Interviewer: The target is an HTH-containing protein from Cyanophyceae: MMKTSKPQQTQATVLKQIRETLSLTQFEFAAKTGISLSTIQRAESGQREPNLSYEQWKKFTSIARQAGFDPEKLPDRLSEKVAI

The starting antibody Fv, numbered sequentially along each chain, is: VH: QVQLKQSGAELMKPGASVKISCKATGYTFTDYAFEWVKQRPGHGLEWIGEIDPLLGDINYNEKFKGKATLTADTSSNTAYMQLSSLTSEDSAVYYCARVYLNSGDIPIGRALGFWGQGTSVTVSS VL: DIQLTQSPASLSASVGETVTITCRASGNIEKYLAWYQQKQGKSPQLLVYNTNTLMDGVPSRFSGSGSGTQYSLKINSLQPEDFGNYYCQHQRGLRLTFGGGTKLELK

Modelled complex:
């Protein structure tokens, strides 16, 4: 049975918003940050808050700045979805 | 306050190489990538590439691969761009620049809020 | 790759006039568009980012607008300090692209 549900309100984690602003796939984002692909997938889906090493954090915040996002404005939880 | 100070004007012969410096003050050097921009008279602004001093990543405009080489020295808080095999087409003013980050809460794309004063390179025959 | 075409290439106007400079993208961009002013002999200065957000200290006579492929910078009631060159710029992926520029001259 193929039935479309209601149009889904657009929600995305800030992690996904930053990645998509740079036109990066999850795989490319993993390569740039050193965060594993599965960790990125779980964080973007909201399944799990990622545990980032100091080096991964530094790389992530550098990438965030490249997307024009201020890392000091990150939400308390990176896996939290927010309305776009 | 963020300041980007570039090296002085260069008069060069065809075929030579030149290295332009951009010294950053007023912020943590490794927190931001450096953007490089070319301006020829009558040709507007042209993005050359960027270097991230923390990640070591370099992203070139394809037109400048082989022409420009970007490096950064964290011990001196200085970014560099070397131009090789100079021709008259390389005569231009070259800028370094850095992204502006707003206190806002969404990605806004890179917009260049801080600029060096520019370095004039003139290639004579 | 996205190209930005600015028009007009040059424009003569008098103090007190209102002018509009346009930036057309070769494909849809997601409002990640910035405007720069460059006065004679100076570095570019960021005026507008994210299509319509003014940098601090930029007079309210400047305004940016647009969506999709069409973007504009409007300058109401031109002042002597507004003459110079104007550039649009966008980011696609990791690449920055500038428009060809518009020279705004005193008539």
């Amino acid at each position: 049975m193929m039935k479309t549900s209601k149009p889904q309100q657009t929600q995305a984690t800030v992690l996904k918003q930053i990645r998509e602003t740079l036109s990066l796939t999850q795989f490319e984002f993993a390569a740039k940050t050193g965060i594993s692909l599965s960790t990125i997938q779980r964080a973007e889906s909201g399944q799990r808050e990622p545990n980032l090493s100091y080096e991964q954090w530094k790389k992530f915040t550098s990438i965030a700045r490249q997307a024009g996002f201020d890392p000091e404005k990150l939400p308390d939880r990176l896996s939290e979805k927010v309305a776009i | 306050q963020v300041q980007l100070k570039q090296s002085g004007a260069e008069l060069m012969k065809p075929g030579a190489s030149v290295k332009i410096s951009c010294k950053a003050t007023g912020y943590t050097f490794t927190d931001y990538a450096f953007e490089w921009v070319k301006q020829r008279p009558g040709h507007g602004l042209e993005w050359i590439g960027e270097i991230d001093p923390l990640l070591g990543d370099i992203n070139y405009n394809e037109k400048f691969k082989g022409k420009a080489t970007l490096t950064a020295d964290t011990s001196s808080n200085t970014a560099y761009m070397q131009l090789s095999s100079l021709t008259s087409e390389d005569s231009a003013v070259y800028y370094c620049a850095r992204v502006y980050l707003n206190s806002g809460d969404i990605p806004i794309g890179r917009a260049l809020g801080f600029w060096g004063q520019g370095t004039s390179v003139t290639v004579s025959s | 790759d996205i190209q930005l075409t600015q028009s007009p290439a040059s424009l003569s106007a008098s103090v007190g006039e209102t002018v509009t400079i346009t930036c057309r993208a070769s494909g849809n961009i997601e409002k990640y568009l910035a405007w720069y002013q460059q006065k004679q002999g100076k570095s570019p200065q960021l005026l507008v980012y994210n299509t319509n957000t003014l940098m601090d200290g930029v007079p309210s006579r400047f305004s940016g607008s647009g969506s999709g492929t069409q973007y504009s910078l409007k300058i109401n009631s031109l002042q002597p300090e507004d003459f110079g060159n104007y550039y649009c710029q966008h980011q696609r992926g990791l690449r920055l692209t500038f428009g060809g520029g518009t020279k705004l001259e005193l008539k």

Designer: Every structure and effect here is a structural model's prediction, plausible but never measured.

Interviewer: Take H:Leu101Pro with H:Asp105Val first, where H: and L: mark the antibody's heavy and light chains and target residues go unprefixed.

Designer: The pair is predicted to diminish binding. In CDR-H3, H:Leu101 lies against Arg65, Gly68, Phe69 and Asp70, while H:Asp105 grazes Phe69 and Lys73. Proline might distort the loop, but the variant's placement is uncertain. The starting design remains the incumbent.

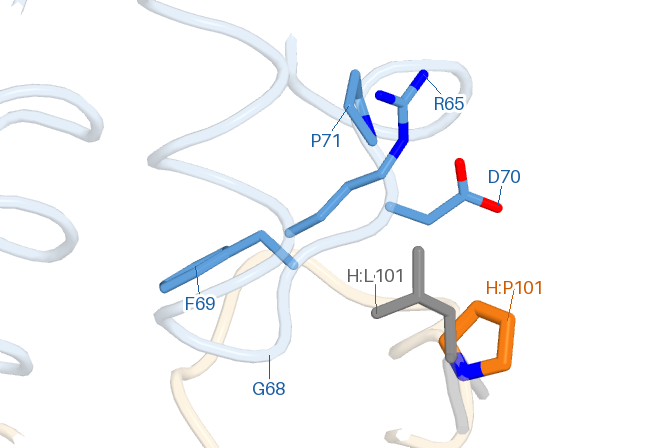
H:Leu101Pro, old side chain gray and new orange, beside target residues Arg65 and Gly68 to Pro71 in blue. The close-ups each come from a single predicted structure, whose polar contacts are dashed; the discussion ignores those that don't recur across predictions.

Interviewer: What about H:Asn59Ala with H:Leu101Phe?

Designer: Predicted binding diminishes. H:Asn59 in CDR-H2 only brushes Lys32, so I suspect the ring fits poorly in leucine's place, though there is no reliable pose to check.

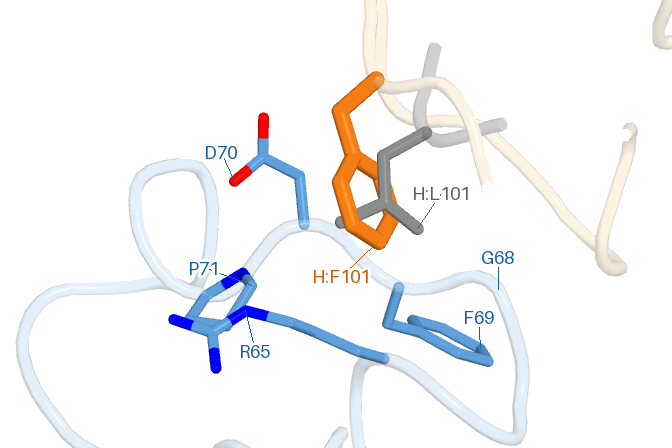
H:Leu101Phe beside Arg65, Phe69 and Asp70.

Interviewer: And H:Pro107Ser with L:Gln91Asn?

Designer: They are expected to diminish binding. H:Pro107 in CDR-H3 rests on Gln17, Ile18, Thr21 and Phe69; L:Gln91 in CDR-L3 skims Leu22 and Gln66. The new contacts are unresolved, and either mutation could be responsible.

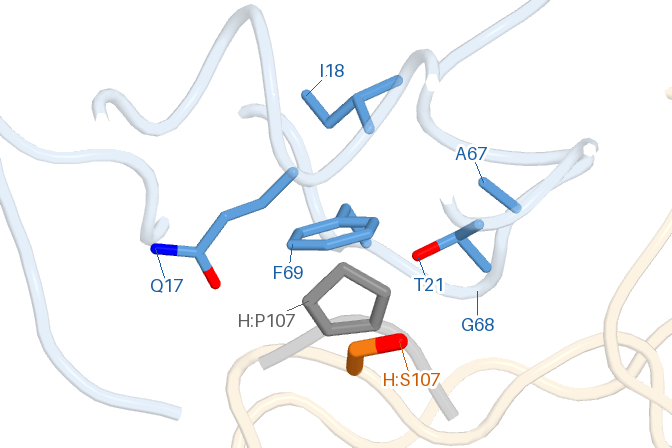
H:Pro107Ser beside Gln17, Ile18, Thr21 and Phe69.

Interviewer: Suppose H:Asp52Leu accompanies H:Leu101Pro.

Designer: That is predicted to diminish binding sharply. H:Asp52 in CDR-H2 hydrogen-bonds to Ser62 and Gln66, which leucine's side chain cannot do. This may compound the proline's effect, but the geometry is unsettled.

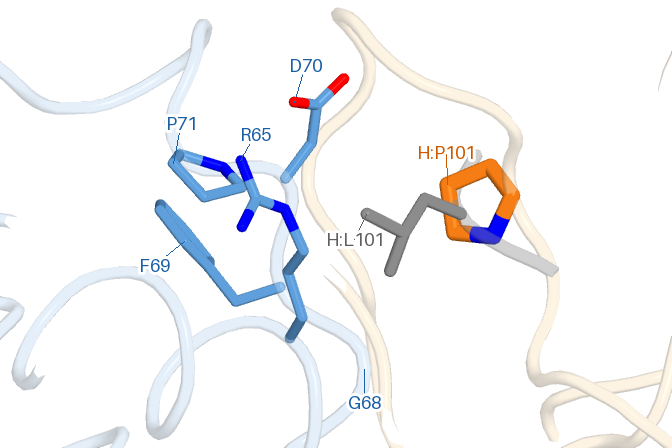
H:Leu101Pro, laid onto the earlier pose, beside Arg65, Phe69 and Asp70.

Interviewer: How do H:Leu55His and H:Asp57Tyr fare?

Designer: They diminish predicted binding. In CDR-H2, H:Leu55 nestles against Lys59, Ser62 and Ile63, and H:Asp57 forms a salt bridge with Lys32. Losing a greasy contact and a charge pair could explain it, though no dependable pose emerges.

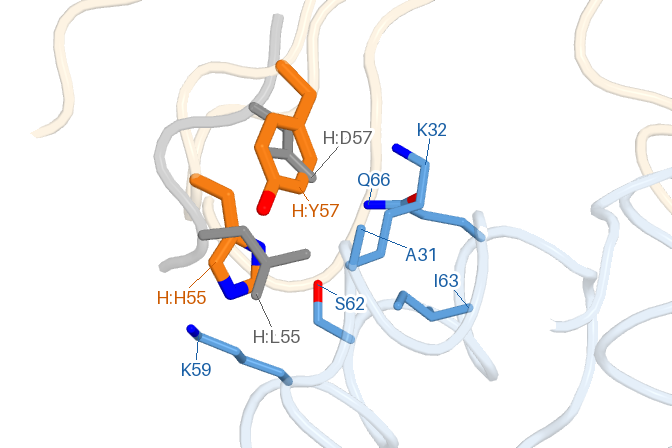
H:Leu55His and H:Asp57Tyr beside Lys32, Lys59, Ser62 and Ile63.

Interviewer: What of H:Asp31Glu with H:Leu55Val?

Designer: Predicted binding is essentially unchanged. In CDR-H1, H:Glu31 trades aspartate's salt bridge with Arg65 for a backbone hydrogen bond and approaches the like-charged Glu72. The shorter H:Val55 keeps Lys59 and Ser62 but misses Ile63, and H:Asp52 loses its bond to Gln66. The incumbent stays.

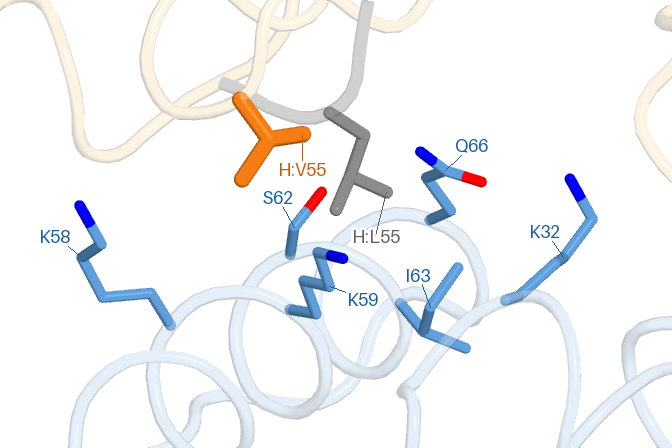
H:Leu55Val beside Lys59, Ser62 and Ile63.

Interviewer: And H:Tyr32Glu with H:Val99Gln?

Designer: Together they are predicted to diminish binding greatly. H:Tyr32 in CDR-H1 leans on Arg65, which H:Val99 in CDR-H3 just reaches. More polar groups may be costly to bury here, but the variant cannot be placed reliably.

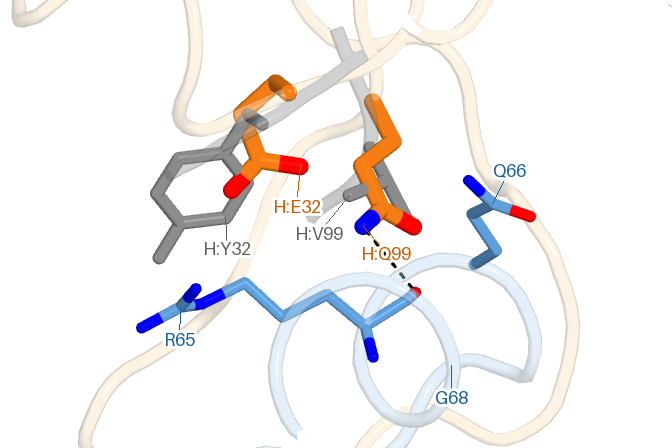
H:Tyr32Glu and H:Val99Gln beside Arg65, Gln66 and Gly68.

Interviewer: What does H:Ile108Phe do alone?

Designer: It leaves expected binding about level. H:Ile108 in CDR-H3 contacts Gly68 and shares a backbone hydrogen bond with Ala67, whereas phenylalanine merely grazes Thr21 and Ala67. The contacts don't explain why that costs so little.

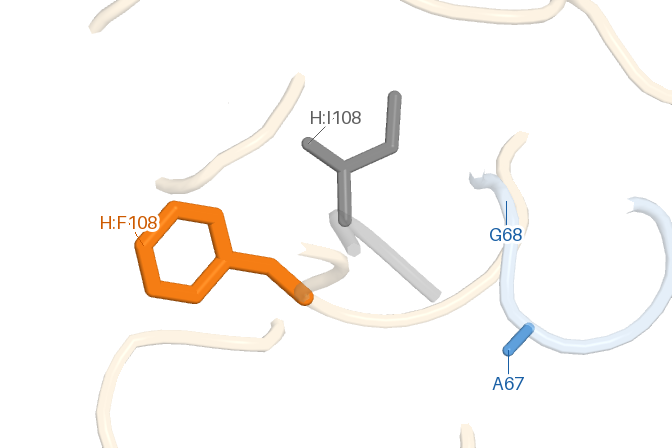
H:Ile108Phe beside Ala67 and Gly68.

Interviewer: And L:Tyr32Arg?

Designer: No real change in binding is predicted. In CDR-L1, arginine reproduces tyrosine's hydrogen bond and contact with Thr21, so either long, polar-tipped side chain seems to serve.

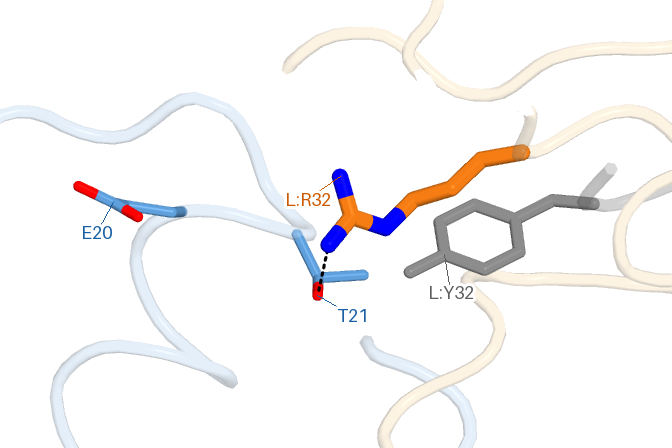
L:Tyr32Arg beside Glu20 and Thr21.

Interviewer: How about H:Leu54Phe?

Designer: It is predicted to boost binding and becomes the incumbent. Both residues sit against Lys58 from CDR-H2. A flat ring plausibly covers lysine's hydrocarbon stem better and may attract its positive charge.

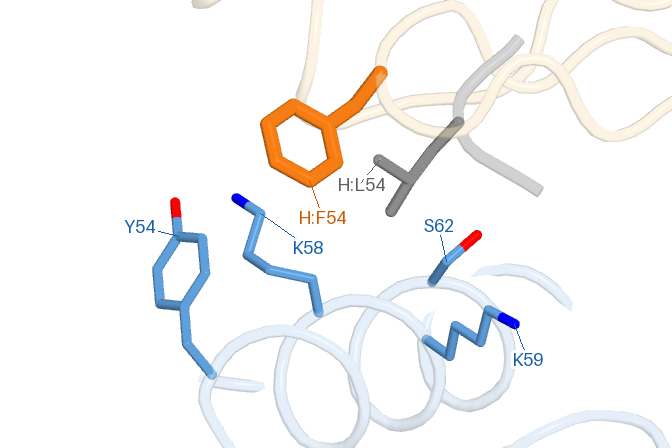
H:Leu54Phe beside the target's Tyr54, Lys58, Lys59 and Ser62.

Interviewer: Then H:Ile106Leu with L:Arg92Gln?

Designer: Predicted binding gets a boost, and both carry forward. In CDR-H3, H:Ile106 only skims Gln17, Gly68 and Phe69, while leucine settles against the hydrophobic Ile84. Neighboring H:Pro107 swaps its packing against Thr21 for a backbone hydrogen bond. Neither arginine nor glutamine at L:92 holds a lasting contact, though shedding positive charge near a lysine-rich target might help. The credit can't be divided.

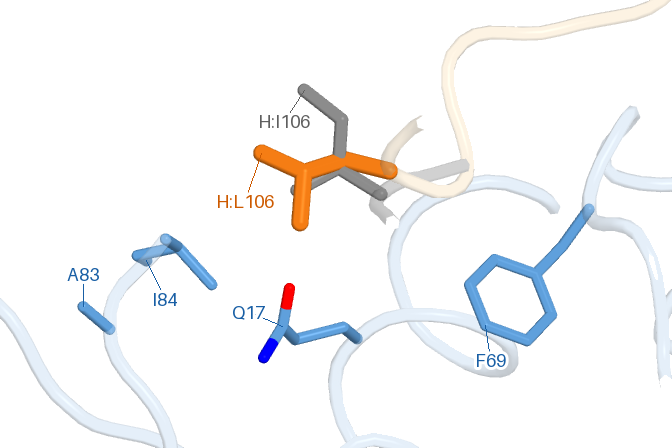
H:Ile106Leu beside Gln17, Phe69 and Ile84.

Interviewer: What about H:Tyr32Val with H:Phe54Tyr?

Designer: Binding is predicted to hold steady, so the incumbent stands. Valine still meets Arg65, and tyrosine covers Lys58 and Lys59 as phenylalanine does. Surrounding changes may cancel: H:Asp52 gains a bond to Ser62, for example, while H:Pro107 loses its bond to Thr21.

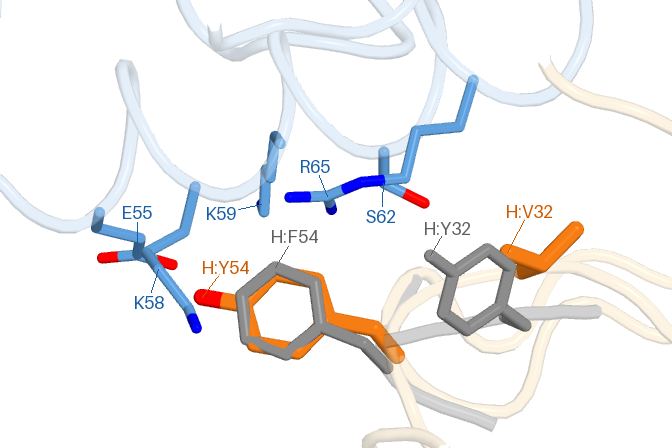
H:Tyr32Val and H:Phe54Tyr beside Lys58, Lys59 and Arg65.

Interviewer: And H:Asp52Asn with H:Pro107Ser?

Designer: This variant is predicted to boost binding and takes over as incumbent. H:Asp52 by now only brushes Ser62 and Gln66; asparagine, able to donate and accept, hydrogen-bonds to both. H:Ser107 keeps Phe69 but releases Gln17, Ile18 and Thr21. The pose shifts, breaking the backbone bonds from H:Ile108 and H:Gly109 to Ala67 and bringing H:Leu55 onto Ile63. Serine also appears in an earlier, unfavorable pair, so its effect may depend on context.

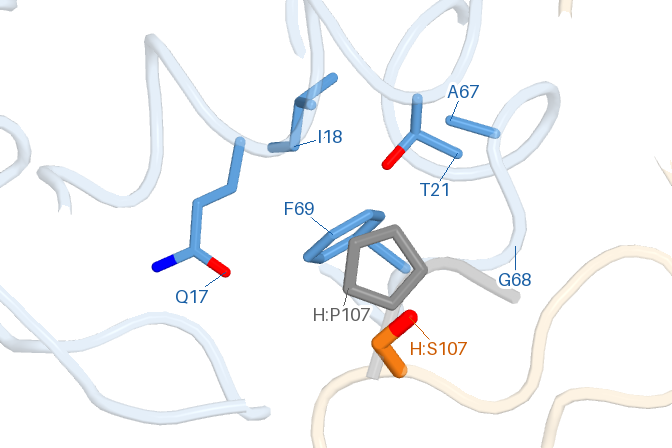
H:Pro107Ser beside Gln17, Ile18, Thr21 and Phe69.

Interviewer: What follows from H:Asn102Ser with H:Asp105Gly?

Designer: They are expected to diminish binding. In CDR-H3, H:Ser102 grazes Asp70 where asparagine has no stable contact, and H:Gly105 retains only a faint touch on Lys73, losing Asp70. H:Leu106 also loses its backbone hydrogen bond with Asp70, perhaps because the loop loosens.

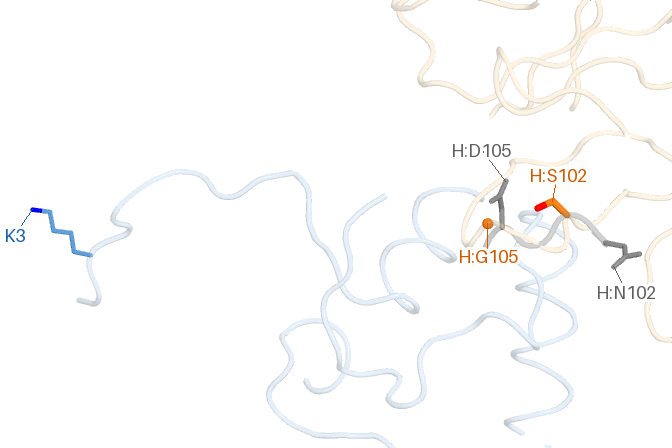
H:Asn102Ser and H:Asp105Gly with the target's Lys3.

Interviewer: And L:Leu94Tyr?

Designer: A boost in binding is predicted, making this the incumbent. From CDR-L3, leucine reaches only Leu22; tyrosine spans Leu22, Leu24, Lys32 and Gln66. Its broad ring and polar tip probably suit this mixed greasy and polar patch. H:Phe54 also gains Ser62, although H:Asp31 exchanges its Arg65 salt bridge for a backbone bond.

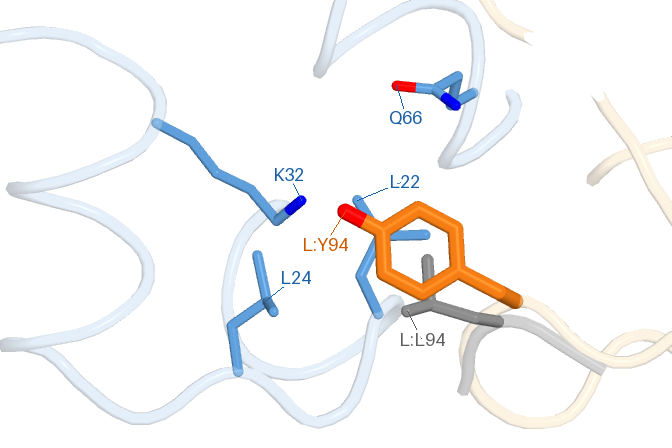
L:Leu94Tyr beside Leu22, Leu24, Lys32 and Gln66.

Interviewer: How about H:Leu55Tyr with H:Leu101His?

Designer: These are predicted to diminish binding severely. H:Tyr55 keeps leucine's contacts and adds hydrogen bonds to the backbones of Lys32 and Lys59. H:His101 bonds to Asp70 but leaves Gly68. Meanwhile, H:Gly109 loses its backbone bond with Gly68, and L:Gln91 its bond to the Gln66 backbone. The new bonds may come at the expense of the central fit.

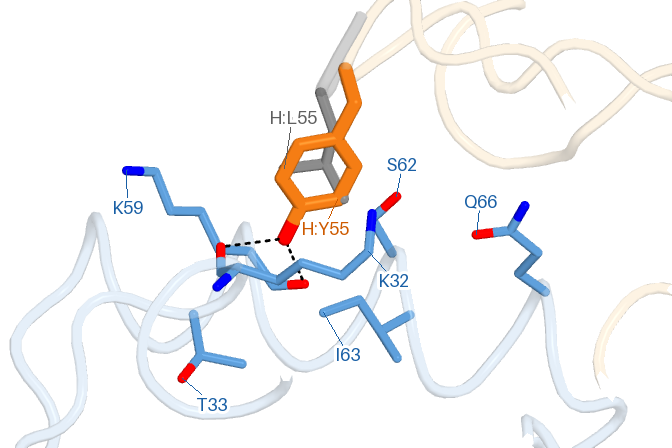
H:Leu55Tyr beside Lys32, Lys59, Ser62 and Ile63.

Interviewer: And L:Tyr32Trp?

Designer: Expected binding hardly moves, and the incumbent stays. Tyrosine now just skims Phe69 and Ile84, while the larger tryptophan presses against Thr21 and Phe69. That gain is perhaps offset by H:Phe54 leaving Ser62 and L:Tyr94 leaving Leu24.

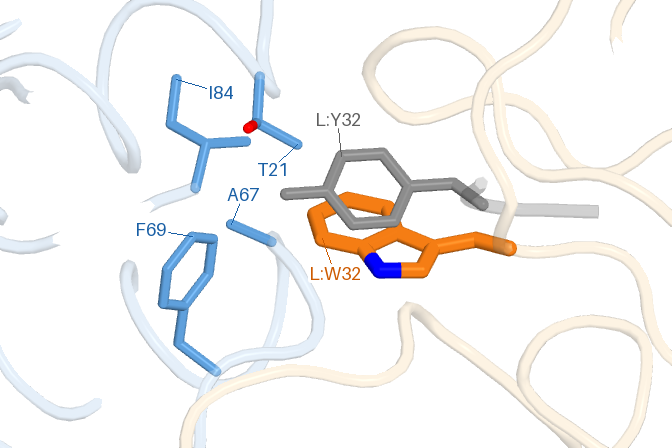
L:Tyr32Trp beside Thr21, Phe69 and Ile84.

Interviewer: Which design is best overall?

Designer: The one combining H:Asp52Asn, H:Leu54Phe, H:Ile106Leu, H:Pro107Ser, L:Arg92Gln and L:Leu94Tyr. It has a confidently modelled interface and is predicted to boost binding greatly over the start: VH: QVQLKQSGAELMKPGASVKISCKATGYTFTDYAFEWVKQRPGHGLEWIGEINPFLGDINYNEKFKGKATLTADTSSNTAYMQLSSLTSEDSAVYYCARVYLNSGDLSIGRALGFWGQGTSVTVSS VL: DIQLTQSPASLSASVGETVTITCRASGNIEKYLAWYQQKQGKSPQLLVYNTNTLMDGVPSRFSGSGSGTQYSLKINSLQPEDFGNYYCQHQQGYRLTFGGGTKLELK

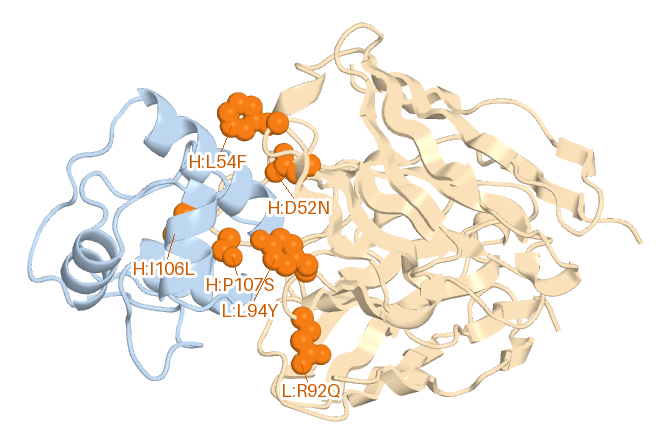
The final complex, target pale blue and binder pale orange, with changed side chains as orange spheres.

Interviewer: What does this target want from a binder?

Designer: The predictions favor a close fit along the helix from Lys58 to Ala67 and the loop after it. That means an aromatic ring at H:54 over Lys58 and Lys59, an aliphatic side chain at H:55, and an amide at H:52 bonding to Ser62 and Gln66. H:Glu50, H:Arg110 and L:Gln91 also hydrogen-bond to Gln66, while H:Asp31 and H:Tyr32 meet Arg65.

In CDR-H3, they favor leucine at H:101 across Arg65 and Gly68 to Asp70, leucine at H:106 against Phe69, Lys73 and Leu74, and backbone bonds to Gly68 and Asp70. Alongside, tyrosine at L:94 covers Leu22 and Leu24, and an acid at H:57 pairs with Lys32. L:32 tolerates several large side chains.

The predictions disfavor proline or rings at H:101, rings at H:55, leucine at H:52, removing the acid at H:57 or H:105, and H:Glu32 with H:Gln99. All those warnings come from paired mutations, so individual blame remains uncertain.